Designing a nanobody against a Stackebrandtia NUDIX protein

Our target is a NUDIX domain-containing protein from Stackebrandtia. The site is a patch of strands and a bit of helix, bordered by two loops: one displays a pair of leucines, and the other is rich in polar and charged residues.

Here is the target: MTNTGLIKHATASAYIFHHDRQHGWRTGLIEHPLLGRWMQAGGHVESDENPEEAALREVAEETGLTGFRRWDPNPSLRVATDDPVVALPCWIMEHRIERDNHLDRPHIHIDHKYVVISDDDSPVTEPAHPFRWWNRTEIEALSTFEDVRQNLLLLFDLLTSHDPTISEKV

And here is the starting nanobody: QVQLVESGGGLVQAGGSLRLSCAASRSVIGIVDIGWYRQAPGKQRELVADITTGGSTKYADSVKGRFTIARDNAKNTAYLQMNSLKPEDTAVYYCNAALDGPYDGSLWGQGTQVTVSS

The predicted pose of the binder on its target:
């Protein structure tokens, strides 16, 4: 199927991870209140923000977490510039949308996907949607989108192969 | 998955009124944007009225002043009050609920027929 000719909007989202000694790595997901599907936090990039800012804002708003940092498994290039450099998303995907609260006709979300590591697993404020932690085994059968499942499984493998003593340094 | 169920359609003479209802199977009406759409035979589905979670409304030009969208969070129901109905308002009317997010997060009801006789 082609999406040629459809309007495209920038969106940003973040896959959230936390590690502790009891559970190992877990991902934090929100439950979509209409669909009953679990997914990463995310939403539209607003006119006054870049995709990194949008992803981090959406994490805080939707999950109530406040102590988290961005993590990028990809190599980065060093750029000589006086302008602020925006962190690259780990990857970008397009998703077809039939309707949302921004546009009432078919369109495309250009979703900028980030990864964040949370300092702890407890929301400081009330999450905007049901929020829960899931381990890798649970993701296999979770009610979610197929790309979310595949992305999470990849990220779990990357984080699990990471040296735990490095990831525990504060 | 939440279910949306429209009701209140039917046959009415021109100049009459109908009130459409959209009931949700879970308590979500207060946290989503609600839209009423219509589709006449051989035509594309078109937006009739929209109401945001913040209460802002938008109407198609063809219905302004005649139709009013509202929601009742306590009853978990959204409404479309249709006054001064015209034959050209004849269509199947659909309720849609939508949230922001990176994926398609909207839902449609099954539709309810409105027929306006001249």
């Amino acid at each position: 199927m082609t999406n040629t000719g459809l309007i495209k909007h920038a969106t940003a989202s973040a896959y959230i991870f936390h590690h502790d000694r009891q559970h190992g790595w877990r991902t934090g997901l929100i439950e979509h209140p209409l669909l009953g599907r679990w997914m990463q936090a995310g939403g539209h990039v607003e006119s006054d923000e870049n995709p990194e800012e949008a992803a981090l804002r959406e994490v805080a708003e939707e999950t109530g977490l406040t102590g988290f940092r961005r993590w990028d498994p990809n190599p980065s290039l060093r750029v000589a510039t006086d302008d602020p450099v925006v962190a690259l998303p780990c990857w970008i995907m397009e998703h077809r949308i039939e309707r949302d609260n921004h546009l009432d006709r078919p369109h495309i979300h250009i979703d900028h996907k980030y990864v964040v590591i949370s300092d702890d697993d407890s929301p400081v404020t009330e999450p905007a949607h049901p929020f829960r932690w899931w381990n890798r085994t649970e993701i296999e059968a979770l009610s979610t989108f197929e790309d979310v499942r595949q992305n999470l499984l990849l990220l779990f493998d990357l984080l699990t192969s990471h040296d735990p003593t490095i990831s525990e340094k504060v | 998955q939440v279910q949306l169920v429209e009701s209140g359609g039917g046959l009415v003479q021109a100049g009459g009124s109908l009130r459409l209802s959209c009931a949700a199977s879970r308590s979500v009406i207060g946290i989503v944007d609600i839209g009423w759409y219509r589709q006449a035979p051989g035509k594309q589905r078109e937006l009739v009225a929209d109401i945001t979670t913040g209460g802002s409304t938008k109407y198609a030009d063809s219905v302004k002043g005649r139709f009013t969208i509202a929601r009742d969070n306590a009853k978990n129901t959204a409404y479309l009050q249709m006054n001064s109905l015209k034959p050209e308002d004849t269509a199947v009317y659909y309720c849609n609920a939508a949230l922001d997010g990176p994926y398609d997060g909207s839902l449609w009801g099954q539709g309810t027929q409105v027929t306006v006789s001249s």

Every structure and binding effect we discuss comes from computation rather than experiment. Numbering runs sequentially along each chain, with no antibody scheme. Both chains have a D100 and a D104, so I will say whose is meant.

At the start, the binder's CDR3 lays P102 and Y103 against the target's strands and helix. Binder V2, V28, V32 and L107 gather around target L34 in the leucine loop, while binder Y37, D50 and K58 meet target R99 and D104 in the polar loop. Each mutant carries substitutions in the binder and is compared with the parent, meaning the best design so far.

1. We begin with G105A+L107P, in CDR3, which is computed to be unfavorable. In the parent, G105 only grazes target H32, L34 and L35, while L107 rests on the two leucines. The mutant cannot be placed reliably on the target, so we have no new contacts to read. Both substitutions restrict the backbone and may distort CDR3, but we cannot separate their effects.

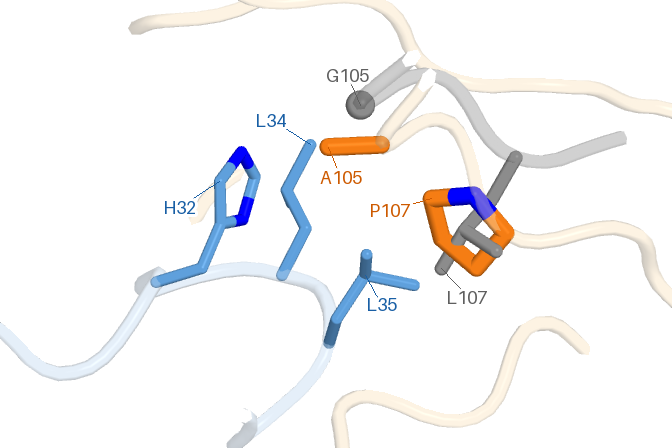
G105A+L107P near target H32, L34 and L35, with old side chains in gray, new ones in orange and target residues in blue. The close-ups each come from a single predicted structure, whose polar contacts are dashed; the description keeps to bonds found in a majority of the models.

2. D100S, also in CDR3, is computed to be unfavorable. The binder's aspartate hydrogen-bonds to target H44 and touches H102, but it also lies near the target's acidic E58 and D100. You might expect removing its charge to help, yet the serine mutant yields no trustworthy structure, and the reason stays open. We keep the starting design.

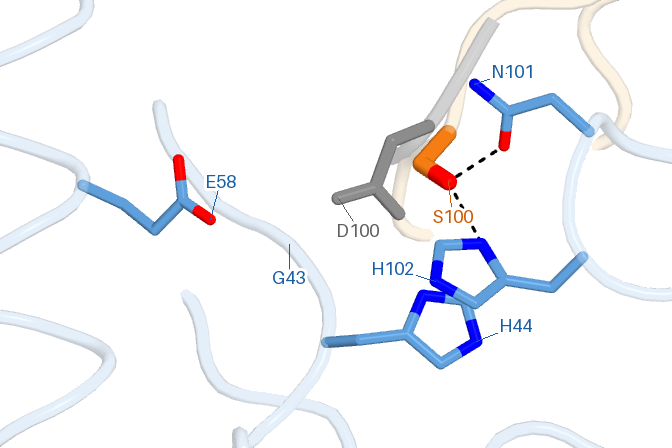
D100S beside target H44, E58 and H102.

3. D33R+L99A is computed to be strongly favorable. In CDR1, D33 simply touches target N101. Arginine lies along target R99, D100, N101 and D104 and hydrogen-bonds to the backbone of D100 and N101. A long, positive donor plausibly suits this acidic loop, despite the nearby target R99. In CDR3, alanine touches target L34, where leucine met H32 and P33. Elsewhere, binder R26 gains a salt bridge to target E31 and binder T53 a backbone hydrogen bond to target N101, while binder D100 loses its bond to target H44. This comparison cannot divide the credit, and both substitutions pass into the new parent.

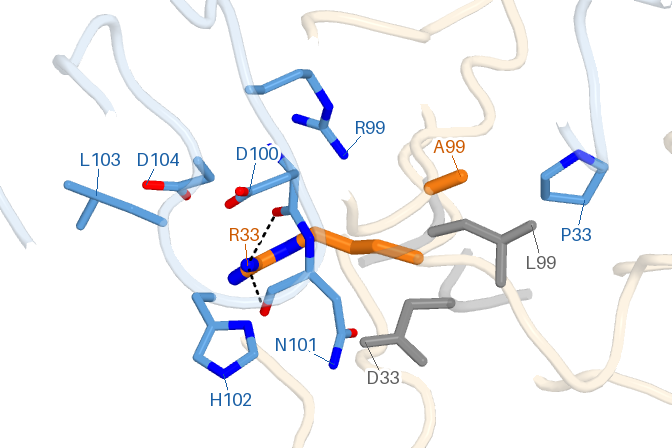
D33R+L99A with target P33 and the loop from R99 to D104.

4. For G35Y, in CDR1, the computed effect is favorable. Glycine hardly reaches target R99, whereas tyrosine lies against target R99 and D104 and hydrogen-bonds to the backbone of target D100 and L103. Binder R33 gives up its bond to that D100 and its contact with target D104, but also moves clear of the positive R99. The ring probably fills a gap while its hydroxyl secures the loop. This mutant becomes the parent.

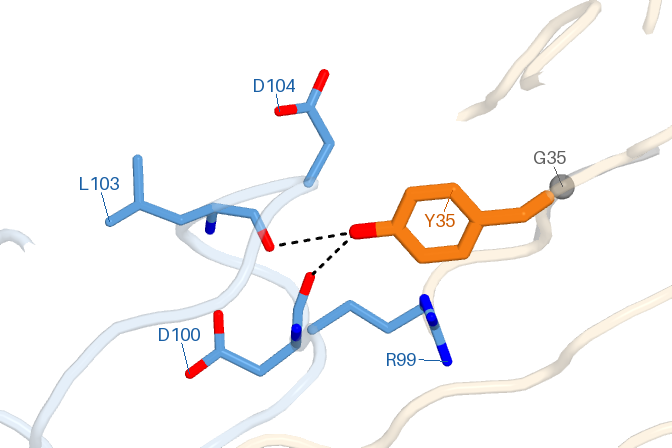
G35Y among target R99, D100, L103 and D104.

5. G105I+L107M is computed to be unfavorable. Isoleucine turns glycine's glancing contact into packing against target H32, L34, L35, M39 and F145, while methionine keeps target L34 but lets go of L35. Binder A97 also loses target L34, and binder P102 loses target M39. The added bulk may displace the rest of CDR3, though neither substitution is isolated here.

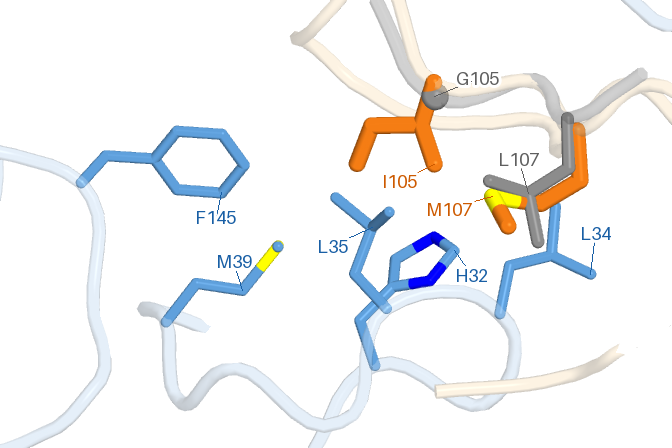
G105I+L107M with target H32, L34, L35, M39 and F145.

6. With R33S, the computed result is strongly unfavorable. Serine still touches target N101, but lacks arginine's bond to that residue's backbone and its packing against target D100. Binder Y35 and T53 also lose hydrogen bonds to the polar loop. Arginine's reach seems to support a whole network, which suggests it contributes to the earlier double mutant's gain.

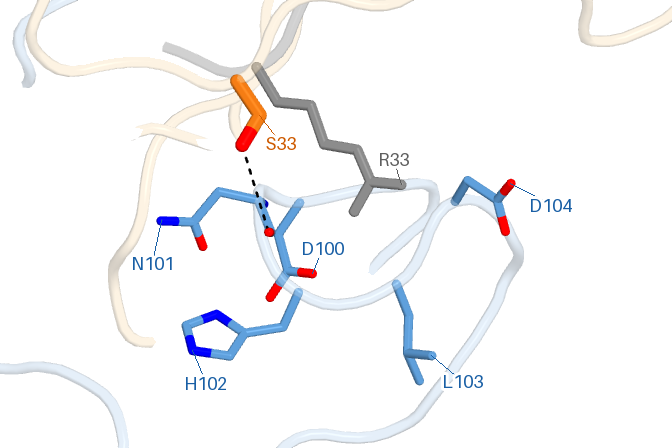
R33S facing the target loop from D100 to D104.

7. R33L+D104K is computed to be strongly unfavorable. Leucine cannot supply arginine's side-chain hydrogen bond to target N101. Lysine reverses the charge of binder D104, a CDR3 residue that sits against target I97 and E98 and bonds to the E98 backbone. Either change could hurt, and no dependable model of this complex emerges to tell us more.

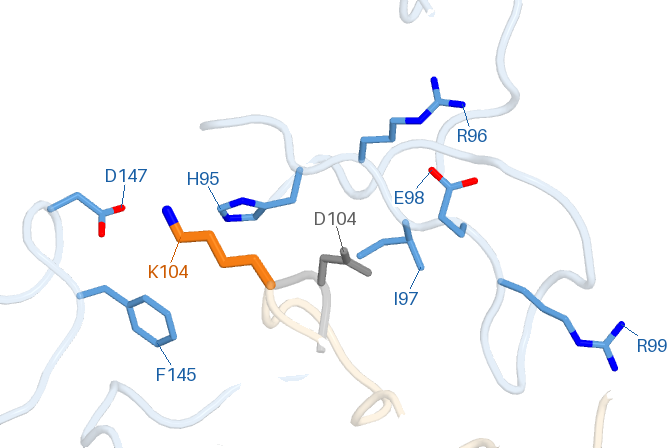
The binder's D104K substitution near target I97, E98 and R99.

8. On its own, G105K is computed to be strongly unfavorable. Lysine reaches target L35 and F145, making more contact than glycine does. However, binder P102 loses target D111, and binder Y103 loses its hydrogen bonds to target Q40 and K113. All three mutants that replace this glycine fall behind, so its small size or flexibility may be what lets CDR3 settle.

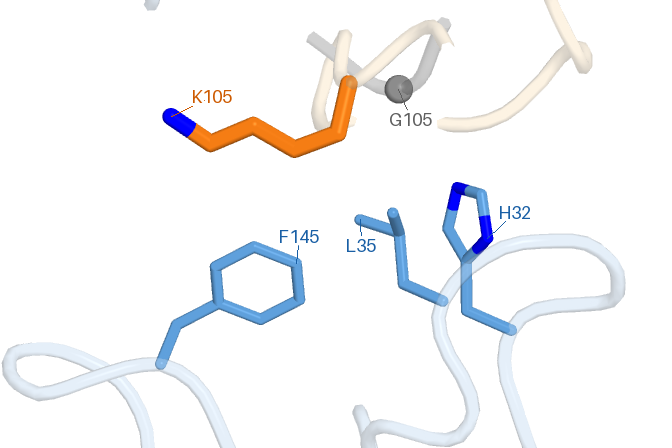
G105K beside target H32, L35 and F145.

9. The pair Y35E+Y103F is computed to be strongly unfavorable. Glutamate forms a salt bridge with target R99, but gives up tyrosine's bonds to the loop backbone and approaches the negative target D104. Phenylalanine keeps the packing of binder Y103 while losing its hydrogen bonds to target Q40, K113 and D147. With polar contacts lost in two places, we cannot assign the cost to either alone.

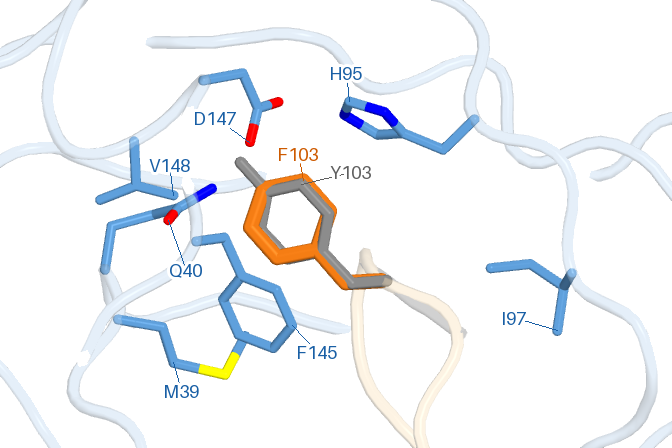
The Y103F substitution among target M39, Q40, H95, F145, D147 and V148.

10. P102I, in CDR3, is computed to be roughly neutral. Isoleucine retains proline's contacts with target G42 and D111 and the backbone hydrogen bond to target H109, while trading target M39 for S13 and Q40. This spot apparently accepts another nonpolar shape. With no clear gain, the parent keeps proline.

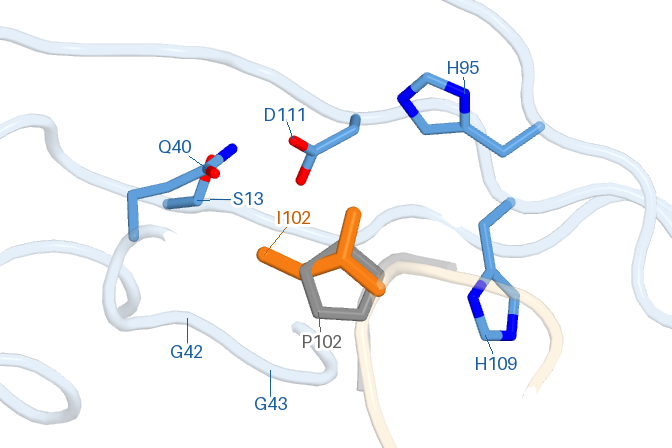
P102I with target S13, Q40, G42, H109 and D111.

11. For S106G, also in CDR3, the computed effect is strongly unfavorable. Serine only brushes target L34, L35 and R99, and glycine still brushes the leucines, so the contacts do not explain a loss this large. Serine may help maintain the shape of CDR3.

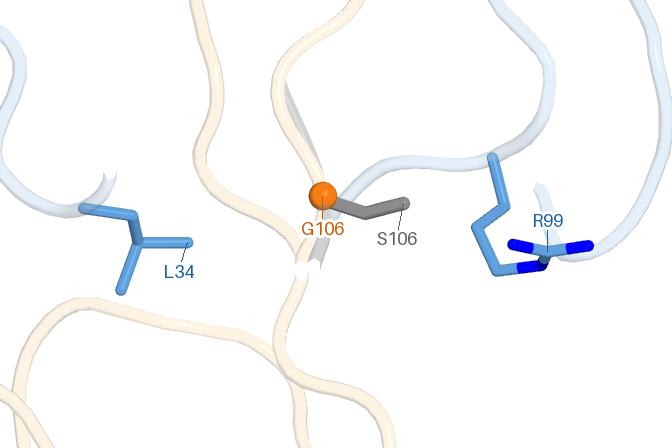
S106G near target L34 and R99.

12. Now take Y103F alone, which is computed to be strongly unfavorable. The ring still lies against target M39, H95, D147 and V148, but the hydrogen bonds to target Q40, K113 and D147 disappear, along with packing against Q40 and F145. Binder P102 also loses target D111. Only a hydroxyl has been removed, so we can infer that it anchors the ring in this partly polar pocket. Its loss could be enough to account for the Y35E+Y103F result.

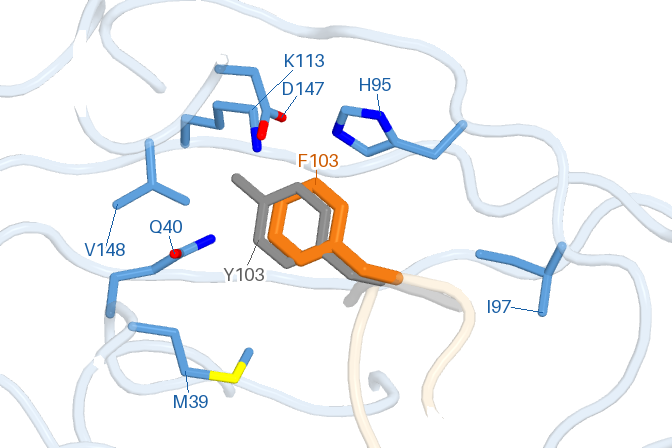
Y103F surrounded by target M39, Q40, H95, K113, D147 and V148.

13. L107A is computed to make little difference. Leucine rests on target L34 and L35, whereas alanine scarcely reaches L34. That packing appears dispensable, perhaps because other binder residues already cover both leucines. The parent is unchanged.

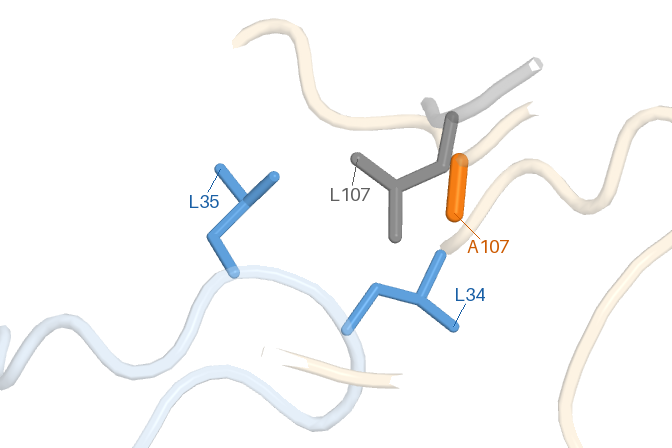
L107A opposite target L34 and L35.

14. Y35A is computed to be unfavorable. Alanine makes no lasting target contact, so tyrosine's packing and its bonds to the backbone of target D100 and L103 are gone. Binder R33 also shifts and loses its bond to target N101. As with glycine, a small residue seems unable to span the gap to the polar loop.

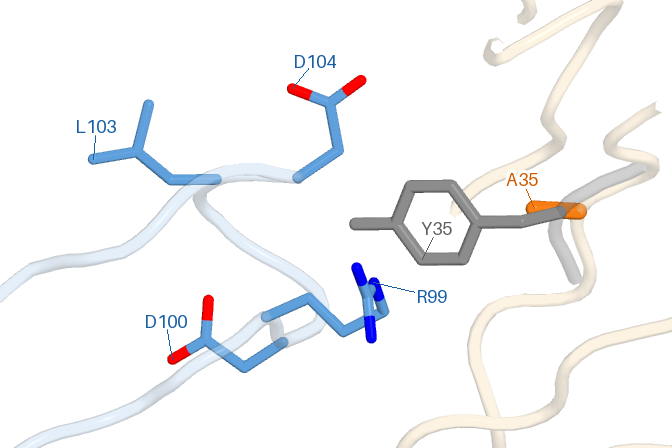
Y35A with target R99, D100, L103 and D104.

15. With S106V, the computed outcome is strongly unfavorable. Valine presses against target R99, which serine only skims, and binder Y37 and N96 gain contacts with that arginine too. Meanwhile, hydrogen bonds from binder Y35 to target L103 and from binder Y103 to target Q40 are lost. Since glycine also does badly, this position may need serine's particular size and polarity.

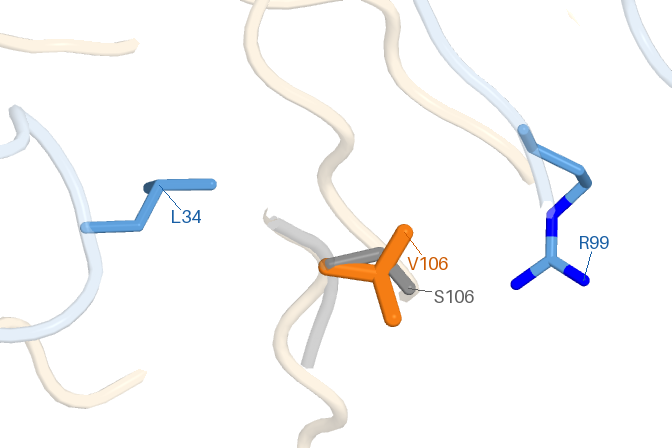
S106V beside target L34 and R99.

16. D100Q is computed to be strongly unfavorable. In this parent, the binder's aspartate hydrogen-bonds to target H102 and the N101 backbone, despite the nearby target D100. Glutamine bonds instead to target E62 and the G42 backbone, and binder T53 loses its bonds to target N101. Neither serine nor glutamine succeeds here, suggesting that the short carboxylate's interactions outweigh the repulsion it meets.

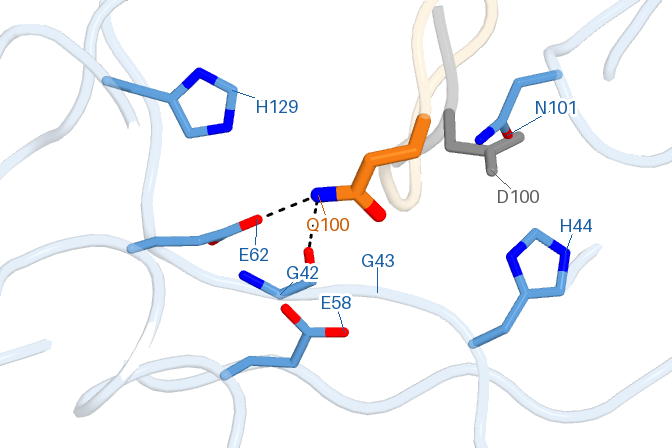
The binder's D100Q substitution near target G42, H44, E62 and N101.

The best design overall is therefore the fourth mutant, D33R+G35Y+L99A relative to the start. Together these substitutions are computed to be strongly favorable, and the interface is predicted with confidence.

Here is its sequence: QVQLVESGGGLVQAGGSLRLSCAASRSVIGIVRIYWYRQAPGKQRELVADITTGGSTKYADSVKGRFTIARDNAKNTAYLQMNSLKPEDTAVYYCNAAADGPYDGSLWGQGTQVTVSS

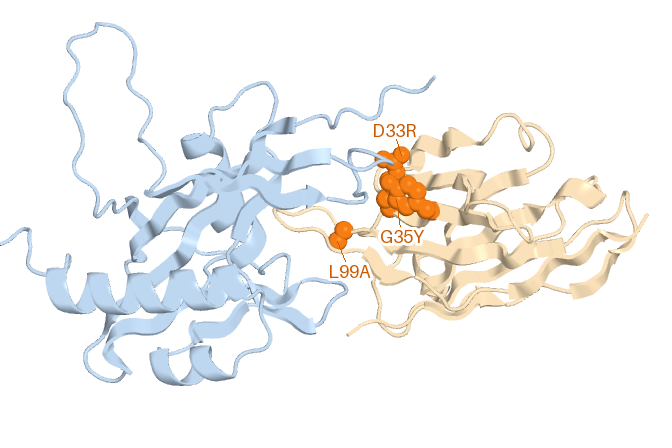
The whole final complex, with the target in pale blue, the binder in pale orange and the side chains changed by D33R+G35Y+L99A as orange spheres.

So what does this target want from a binder? Along its polar loop, the predictions favor long side chains that both pack and hydrogen-bond to the backbone: arginine at binder position 33 and tyrosine at 35. Alanine at 99 accompanies them, although it is never tested alone. In the pocket lined by target Q40, K113 and D147, they favor tyrosine at binder position 103, hydroxyl included. Around that anchor, they favor keeping binder D100, G105 and S106, while position 102 tolerates isoleucine and 107 tolerates alanine.

The predictions argue against shortening binder residues 33 or 35, removing the hydroxyl at 103, adding bulk at 105, or swapping S106 for glycine or valine. They also warn against neutralizing binder D100 merely because acids lie nearby. At this site, new contacts tend to be a poor trade when they come at the cost of the hydrogen bonds made by binder Y35 and Y103.